The target is an adenylate cyclase from Streptomycetaceae.

Target sequence: MSNEIERKFLAPVTGPFSEIPATPVQQGYLARGENEEARVRRQGDEYTLAVKKGRGIKRQEFEIAIGAQEFAVLWPATEGARVSKSRRALPLHDGAIAYVDVFEGHLAPLATVEVEFGSEEEAWAFEPPEWFGPEVTGDDRYANANLSSSGAPPAPSPTGQR

Starting nanobody binder, numbered sequentially along the chain: QVQLQESGGGLVQAGGSLRLSCAASGNVEDIGGMGWYRQAPGKEREFVAGIGRFGTFYADSVKGRFTISRDNAKNTVYLQMNSLKPEDTAVYYCAAQIRGPHPRYWGQGTQVTVSS

In silico complex, binder last:
Amino acid sequence: MSNEIERKFLAPVTGPFSEIPATPVQQGYLARGENEEARVRRQGDEYTLAVKKGRGIKRQEFEIAIGAQEFAVLWPATEGARVSKSRRALPLHDGAIAYVDVFEGHLAPLATVEVEFGSEEEAWAFEPPEWFGPEVTGDDRYANANLSSSGAPPAPSPTGQR
Amino acid sequence: QVQLQESGGGLVQAGGSLRLSCAASGNVEDIGGMGWYRQAPGKEREFVAGIGRFGTFYADSVKGRFTISRDNAKNTVYLQMNSLKPEDTAVYYCAAQIRGPHPRYWGQGTQVTVSS
Repeated sequence: MSNEIERKFLAPVTGPFSEIPATPVQQGYLARGENEEARVRRQGDEYTLAVKKGRGIKRQEFEIAIGAQEFAVLWPATEGARVSKSRRALPLHDGAIAYVDVFEGHLAPLATVEVEFGSEEEAWAFEPPEWFGPEVTGDDRYANANLSSSGAPPAPSPTGQR
Repeated sequence: QVQLQESGGGLVQAGGSLRLSCAASGNVEDIGGMGWYRQAPGKEREFVAGIGRFGTFYADSVKGRFTISRDNAKNTVYLQMNSLKPEDTAVYYCAAQIRGPHPRYWGQGTQVTVSS
């Protein structure tokens, strides 16, 4: 078990991260509730099963490594609740890592960037680079669990915000 | 330019409570987040609590005892400090973060002293 502390932003589909090799990510949801979710994920050759509890910037995460066979057994149960994306890990100047996801399929051309933090002070104090788009931390429309079944939300309003 | 004014400090017995306030003035529309730091004599300034648009943040040493909140109409943040301990004794500073790569603004500080 660990606490996950992260902030999430919209991202451009290209940017300073574009030359970094992408890792394919497939994830599907076995259960989704107001304050909990269970999912399986393939990221490159790594497979995981995770349960997350809580809402907002800080959630509890219970994650285990699984094998390809376990993933294959569980994957059909996720039908209708899946996301596919390419993930790039870009080191930032302050030592944080930006995880840039470019979504595929029904979610294209959505892109997001997430930053994970070791402490709540680091999360609060983090100054996003200018290329980050609007912050969507805690906006349920951009939670992967909701994206898996609802499609991409509309872009933030262009009126007075371009 | 943002100006921050703290109030509510004082002397309190261990186990007691205090509520700090920090009123922001000036270009308050530029503020992205507000928070509290504290500095005991001979120590570095340390994070206590922060509040932004998307949530609240706490140092491990104060979780469950302190609560940060904001009144946007008054541009004021509050720090409710319960179950105070002598180790909470410090000067408490309000901090404001401007969006982007801008310096953090600081208040003058307010003394909190917790007697055993």

All structures and changes in binding described here come from prediction, not from measurement.

The first trial changes the binder's Tyr58 to Asp, which is predicted to destabilize the complex relative to the starting design, the initial reference. Tyr58, in CDR2, hydrogen-bonds through its backbone to the target's Glu120. Aspartate has the same backbone, yet the mutant cannot be placed on the target with confidence. A negative charge so near a glutamate may be the cause.

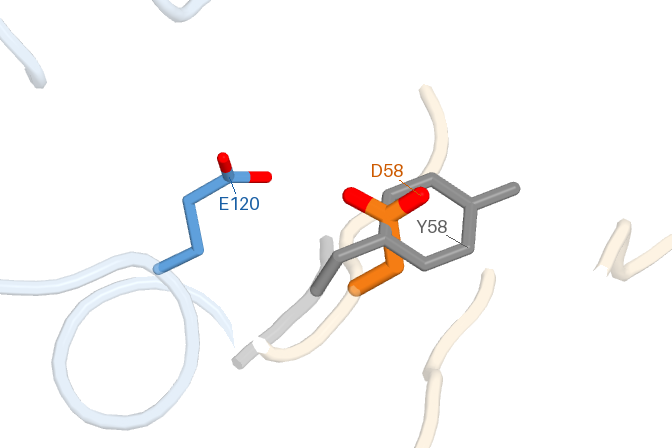
Tyr58 to Asp beside the target's Glu120, with the old side chain in gray, the new one in orange and target residues in blue. The close-ups each come from a single predicted structure, whose polar contacts are dashed; the discussion ignores those that don't recur across predictions.

Met34 to Phe, in CDR1, is also predicted to destabilize the complex. The methionine only grazes the target's Trp124, and with phenylalanine no reliable binding mode emerges. So marginal a contact explains little, though a rigid ring may fit poorly within the nanobody itself.

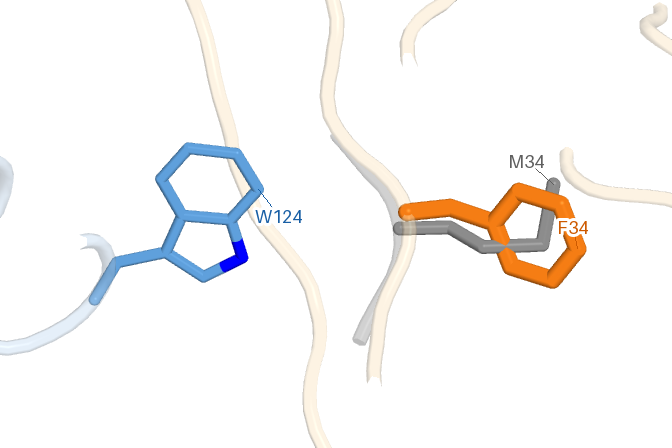
Met34 to Phe, with the target's Trp124.

Gly52 to Ile, in CDR2, is predicted to stabilize the complex greatly, and the mutant becomes the reference. Glycine makes no lasting contact, whereas isoleucine packs against the target's Ile57 and Trp124, probably burying nonpolar surface that was left uncovered. The binder also shifts. Its Tyr37 gives up a hydrogen bond to Glu121 and packing on Trp124 for a hydrogen bond to Trp124, its Pro101 reaches Glu127, and its Phe54 leaves Arg7. The benefit may lie partly in this new seating.

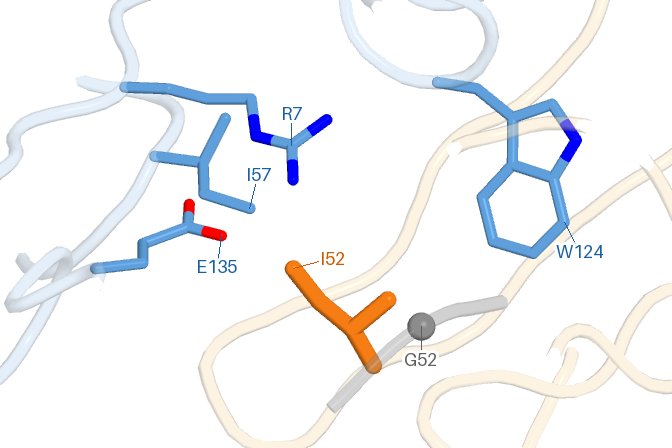
Gly52 to Ile, with the target's Arg7, Ile57, Trp124 and Glu135.

A large destabilization is predicted for Gly50 to Arg, in the same CDR. Gly50 lies at the edge of contact with the target's Trp124, and the arginine variant has no well-defined pose. There is probably too little room beside the indole ring for a long, charged side chain.

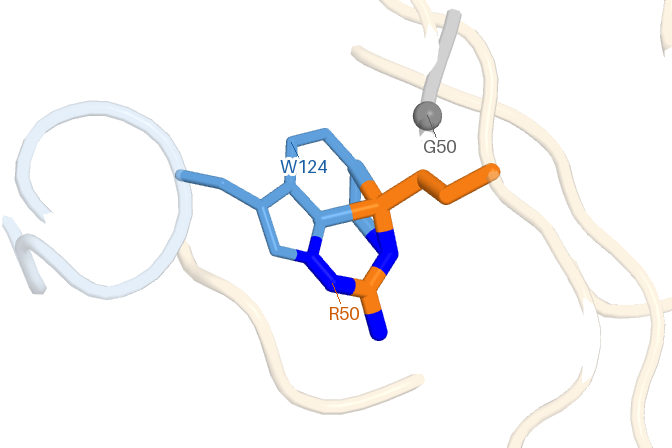
Gly50 to Arg, with the target's Trp124.

Gly55 to Ala leaves the predicted stability essentially unchanged, so the reference keeps glycine. This CDR2 residue goes from brushing the target's Ile57 to packing on Thr137, and the binder's Arg53 gains a hydrogen bond to the backbone of Glu135. The binder's Phe54, however, loses its own contact with Thr137, and the gains and loss may simply cancel.

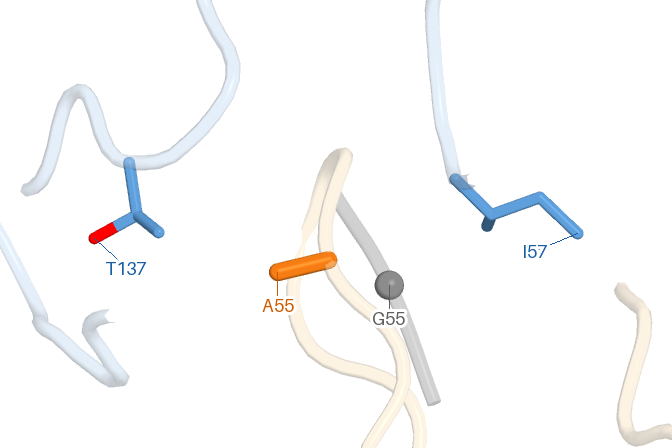
Gly55 to Ala, with the target's Ile57 and Thr137.

Glu29 to Trp, in CDR1, is likewise predicted to be neutral and is not retained. The glutamate scarcely reaches Arg162 at the target's C-terminus, and the tryptophan finds no consistent partner. A large hydrophobic group offers little when it has no surface to cover.

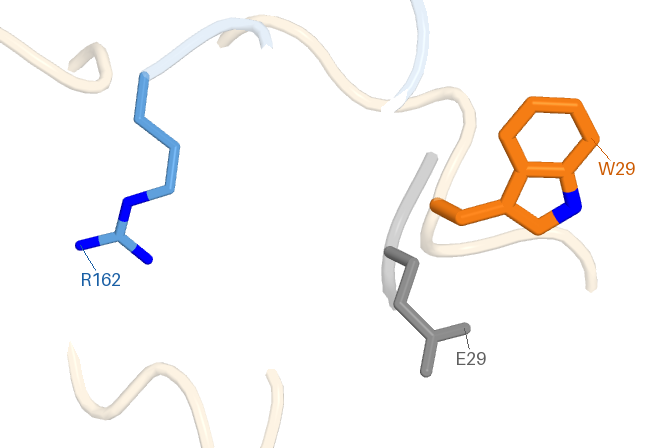
Glu29 to Trp, with the target's Arg162.

In CDR3, Gln97 to Trp is predicted to destabilize the complex severely. The glutamine rests against the target's Trp124, and with tryptophan in its place the binder's position becomes uncertain. The bulky double ring may crowd that contact instead of extending it.

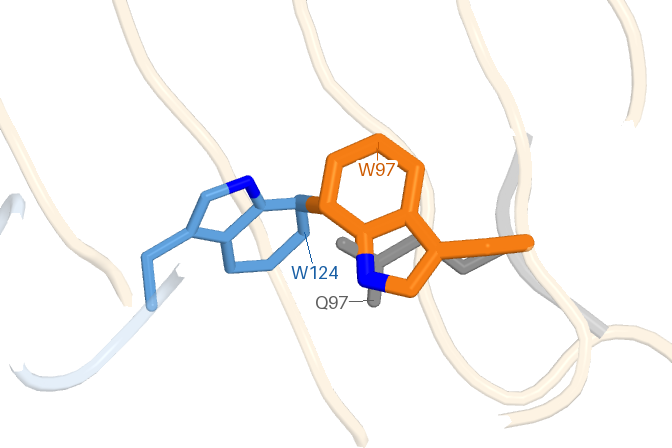
Gln97 to Trp, with the target's Trp124.

With Phe57 to Tyr, in CDR2, the prediction is a less stable complex. Both rings pack against the target's Ile57 and against Glu120, Ala123 and Trp124 in a helix, but in the mutant the binder's Ile52 loses touch with Trp124. The added hydroxyl may be awkward to bury in this largely nonpolar site, or may displace neighboring groups.

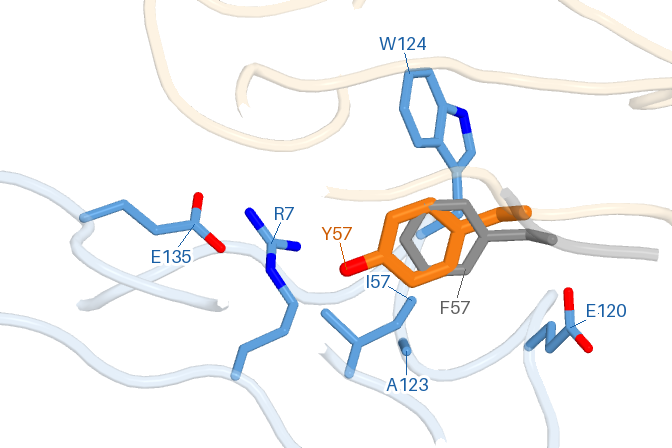
Phe57 to Tyr, with target residues including Ile57, Glu120, Ala123 and Trp124.

Phe57 to Leu is predicted to destabilize the complex too. Leucine touches the same target residues as phenylalanine, so the list of partners does not account for the difference. A smaller, branched side chain presumably covers them less fully than a flat ring.

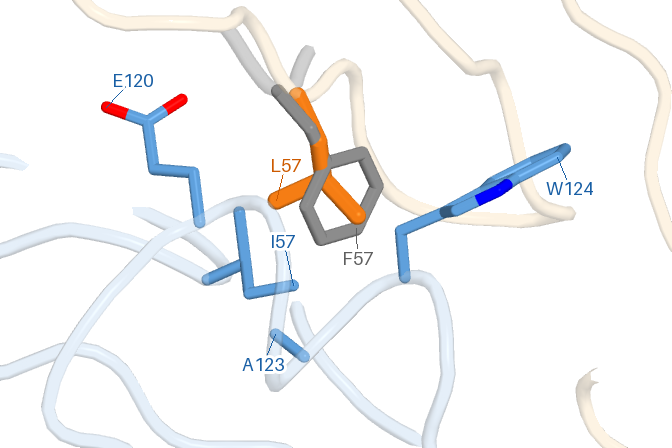
Phe57 to Leu, with the target's Ile57, Glu120, Ala123 and Trp124.

For Phe57 to Arg, the predicted destabilization is large. The ring's contacts give way to a model with no dependable pose, even though the target's Glu120 might seem a partner for a positive charge. Together, these substitutions suggest a site that selects for both nonpolar character and shape. The reference keeps phenylalanine.

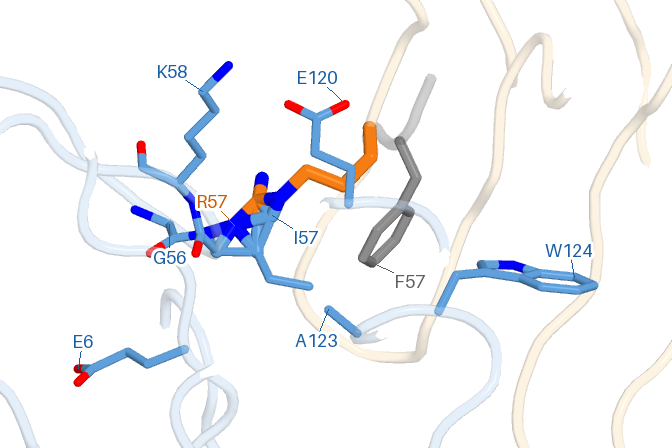
Phe57 to Arg, with target residues including Ile57, Lys58, Glu120, Ala123 and Trp124.

Gly33 to Gln, in CDR1, is predicted to stabilize the complex and is carried forward. Where glycine hardly meets the target's Trp124, glutamine packs against it and hydrogen-bonds to its backbone and to Arg7. An amide can both donate and accept hydrogen bonds, which seems well suited to bridging these two residues.

The binder moves again. Its Ile52 leaves Trp124 for Thr137, which Phe54 vacates, its Gln97 loses Trp124, and its Pro101 packs on Glu130. Its Lys63 also comes near the target's Lys58, a like-charge pairing that the gains apparently outweigh.

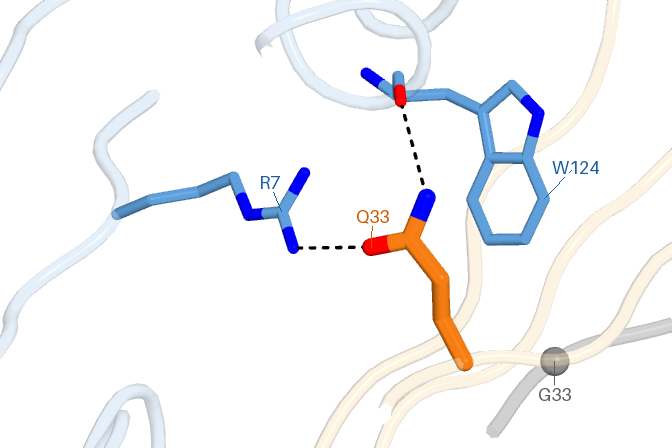
Gly33 to Gln, with the target's Arg7 and Trp124.

The next trial combines Gln33 to Met, Ile52 to Val and Pro101 to Glu, and is predicted to destabilize the complex strongly. Methionine still packs on the target's Trp124 but lacks the amide's hydrogen bonds. Valine contacts Glu135 instead of Thr137. In CDR3, Glu101 loses the proline's packing on Glu130 and brings negative charge toward an acidic loop, although the binder's His102 now meets Glu127. Any of the mutations could contribute, and their effects cannot be separated.

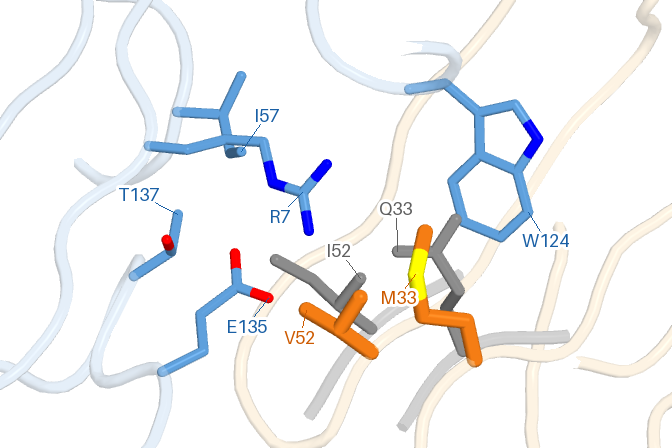
Ile52 to Val and Gln33 to Met, with the target's Arg7, Ile57, Trp124, Glu135 and Thr137.

Ile51 to Ala, in CDR2, makes no appreciable difference to predicted stability, and isoleucine stays. Either residue has only glancing contact with the target's Trp124. The binder's Arg53 loses its packing on Gln161, near the target's C-terminus, apparently at little cost.

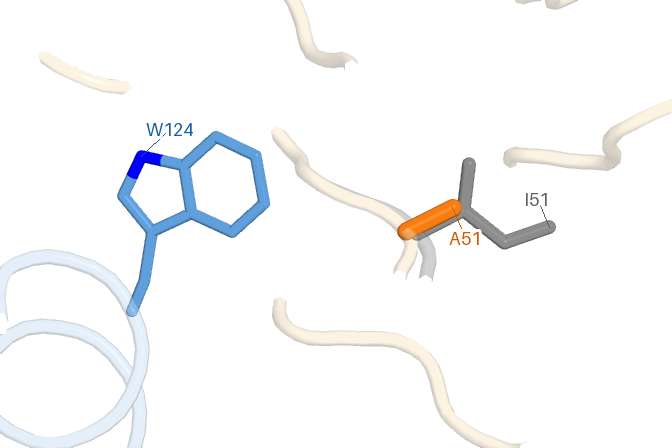
Ile51 to Ala, with the target's Trp124.

Phe54 to Asp, also in CDR2, is predicted to destabilize the complex. The ring lies against Gly138 and Asp139 in a target loop, while aspartate retains only Gly138. The binder's Ile52 trades Thr137 for Arg7, Trp124 and Glu135 without making up the deficit. Lost packing and repulsion from Asp139 are both plausible causes.

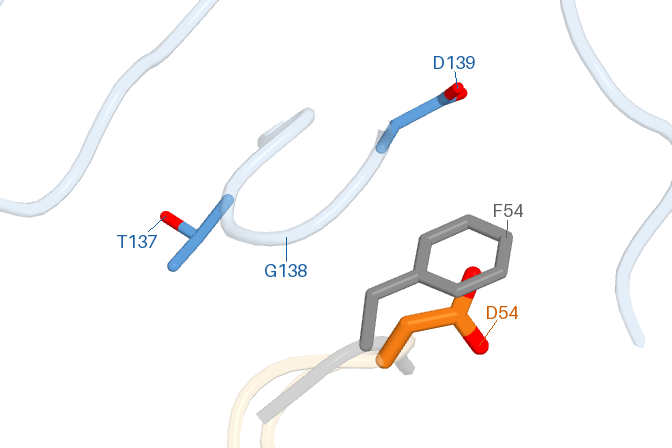
Phe54 to Asp, with the target's Thr137, Gly138 and Asp139.

Predicted stability holds steady with Met34 to Ile, which is not adopted. Isoleucine, like methionine, only skims the target's Trp124. Set beside the earlier phenylalanine result, this suggests that position 34 accepts an aliphatic replacement more readily than a ring.

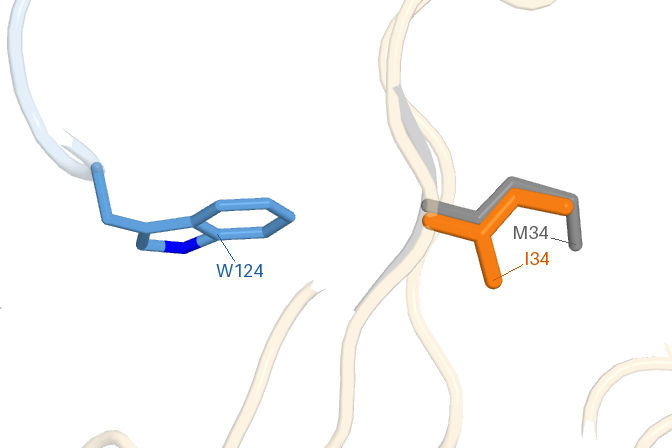
Met34 to Ile, with the target's Trp124.

Gly32 to Asn, Gln97 to Arg and Pro103 to Gly, made together, are predicted to stabilize the complex, and all three enter the reference. In CDR3, Gln97 only just reaches the target's Glu127, whereas arginine packs against it and forms a salt bridge. The binder's Arg104 also gains a salt bridge to Glu127, while its Pro101 leaves Glu130. In CDR1, Asn32 loses the glycine's faint contact with Gln161, and position 103 has no stable contact before or after. Charge pairing is an appealing explanation, but glycine could also let CDR3 rearrange, and this trial isolates no single mutation.

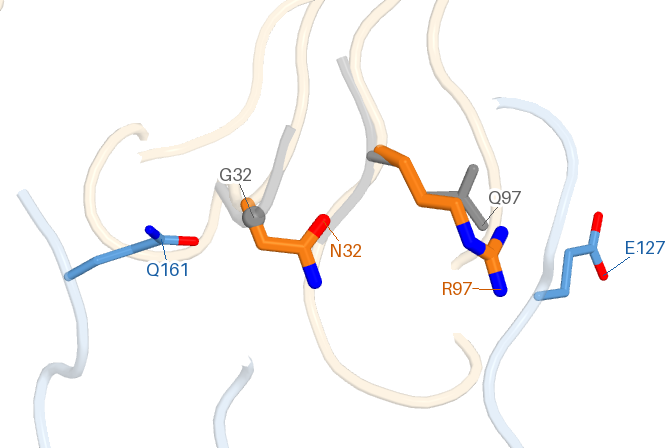
Gln97 to Arg and Gly32 to Asn, with the target's Glu127 and Gln161.

Arg97 to Tyr is predicted neither to stabilize nor to destabilize the complex, so arginine remains. Tyrosine forfeits the salt bridge and makes minimal contact with the target's Glu127, while the binder's Arg99 gains packing on Pro128 and Phe132. Either that packing compensates or the salt bridge from position 97 contributes little. An aromatic ring is thus tolerated here, and the earlier result with tryptophan may reflect its greater bulk or the different reference.

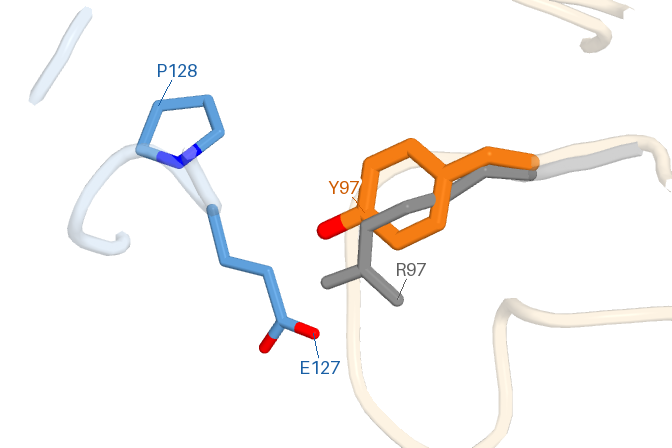
Arg97 to Tyr, with the target's Glu127 and Pro128.

Phe57 to Tyr, repeated on the current reference, is again predicted to destabilize the complex. Phenylalanine now touches the target's Arg7 as well as Ile57, Glu120, Ala123 and Trp124, and tyrosine keeps all but Arg7. The binder's Lys63 moves away from the target's Lys58, but that relief is evidently not enough. The same outcome in two backgrounds supports the view that the hydroxyl fits this site poorly.

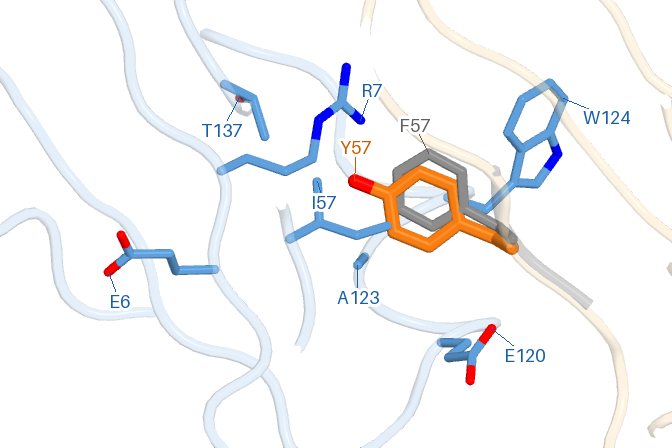
Phe57 to Tyr, with target residues including Arg7, Ile57, Glu120, Ala123 and Trp124.

The best design overall carries Gly32 to Asn, Gly33 to Gln, Gly52 to Ile, Gln97 to Arg and Pro103 to Gly. Its interface is modelled with confidence, and its complex is predicted to be far more stable than that of the starting design.

Final sequence: QVQLQESGGGLVQAGGSLRLSCAASGNVEDINQMGWYRQAPGKEREFVAGIIRFGTFYADSVKGRFTISRDNAKNTVYLQMNSLKPEDTAVYYCAARIRGPHGRYWGQGTQVTVSS

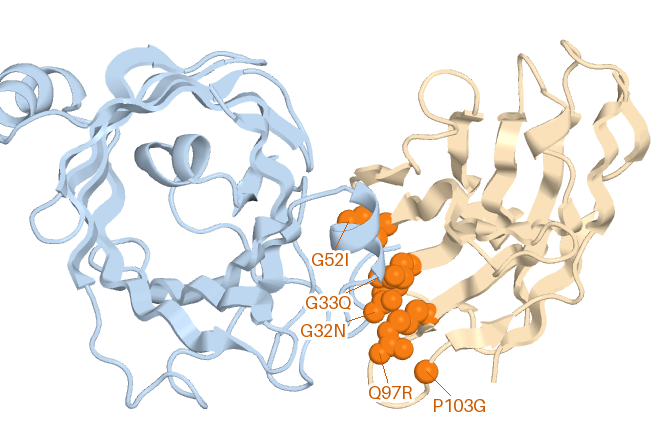
The whole final complex, with the target in pale blue, the binder in pale orange and the side chains that differ from the start as orange spheres.

The predictions favor a binder built around the target's helix from Glu120 to Trp124. The binder's Phe57 covers this helix along with the target's Ile57 and Arg7, and phenylalanine is preferred there to tyrosine, leucine and especially arginine. Glutamine at binder position 33 supplies packing on Trp124 and hydrogen bonds to its backbone and to Arg7. From the framework, Phe47 packs on Glu121 and Trp124, Tyr37 hydrogen-bonds to Trp124, and Lys63 pairs with Glu120, though these positions were not varied.

Along the target's loop from Thr137 to Asp139, the predictions favor hydrophobic side chains on the binder: isoleucine over glycine at 52, and phenylalanine over aspartate at 54. The target's Glu127 accommodates positive charge from the binder's Arg97 and Arg104, although tyrosine is predicted to serve about as well at 97.

The substitutions to avoid, by these predictions, are aspartate at binder positions 54 and 58, both near acidic target residues, and bulky groups that may not fit near Trp124, namely arginine at 50, tryptophan at 97 and phenylalanine at 34. The changes tried at 29, 51 and 55, on the margins of the interface, offer no predicted gain.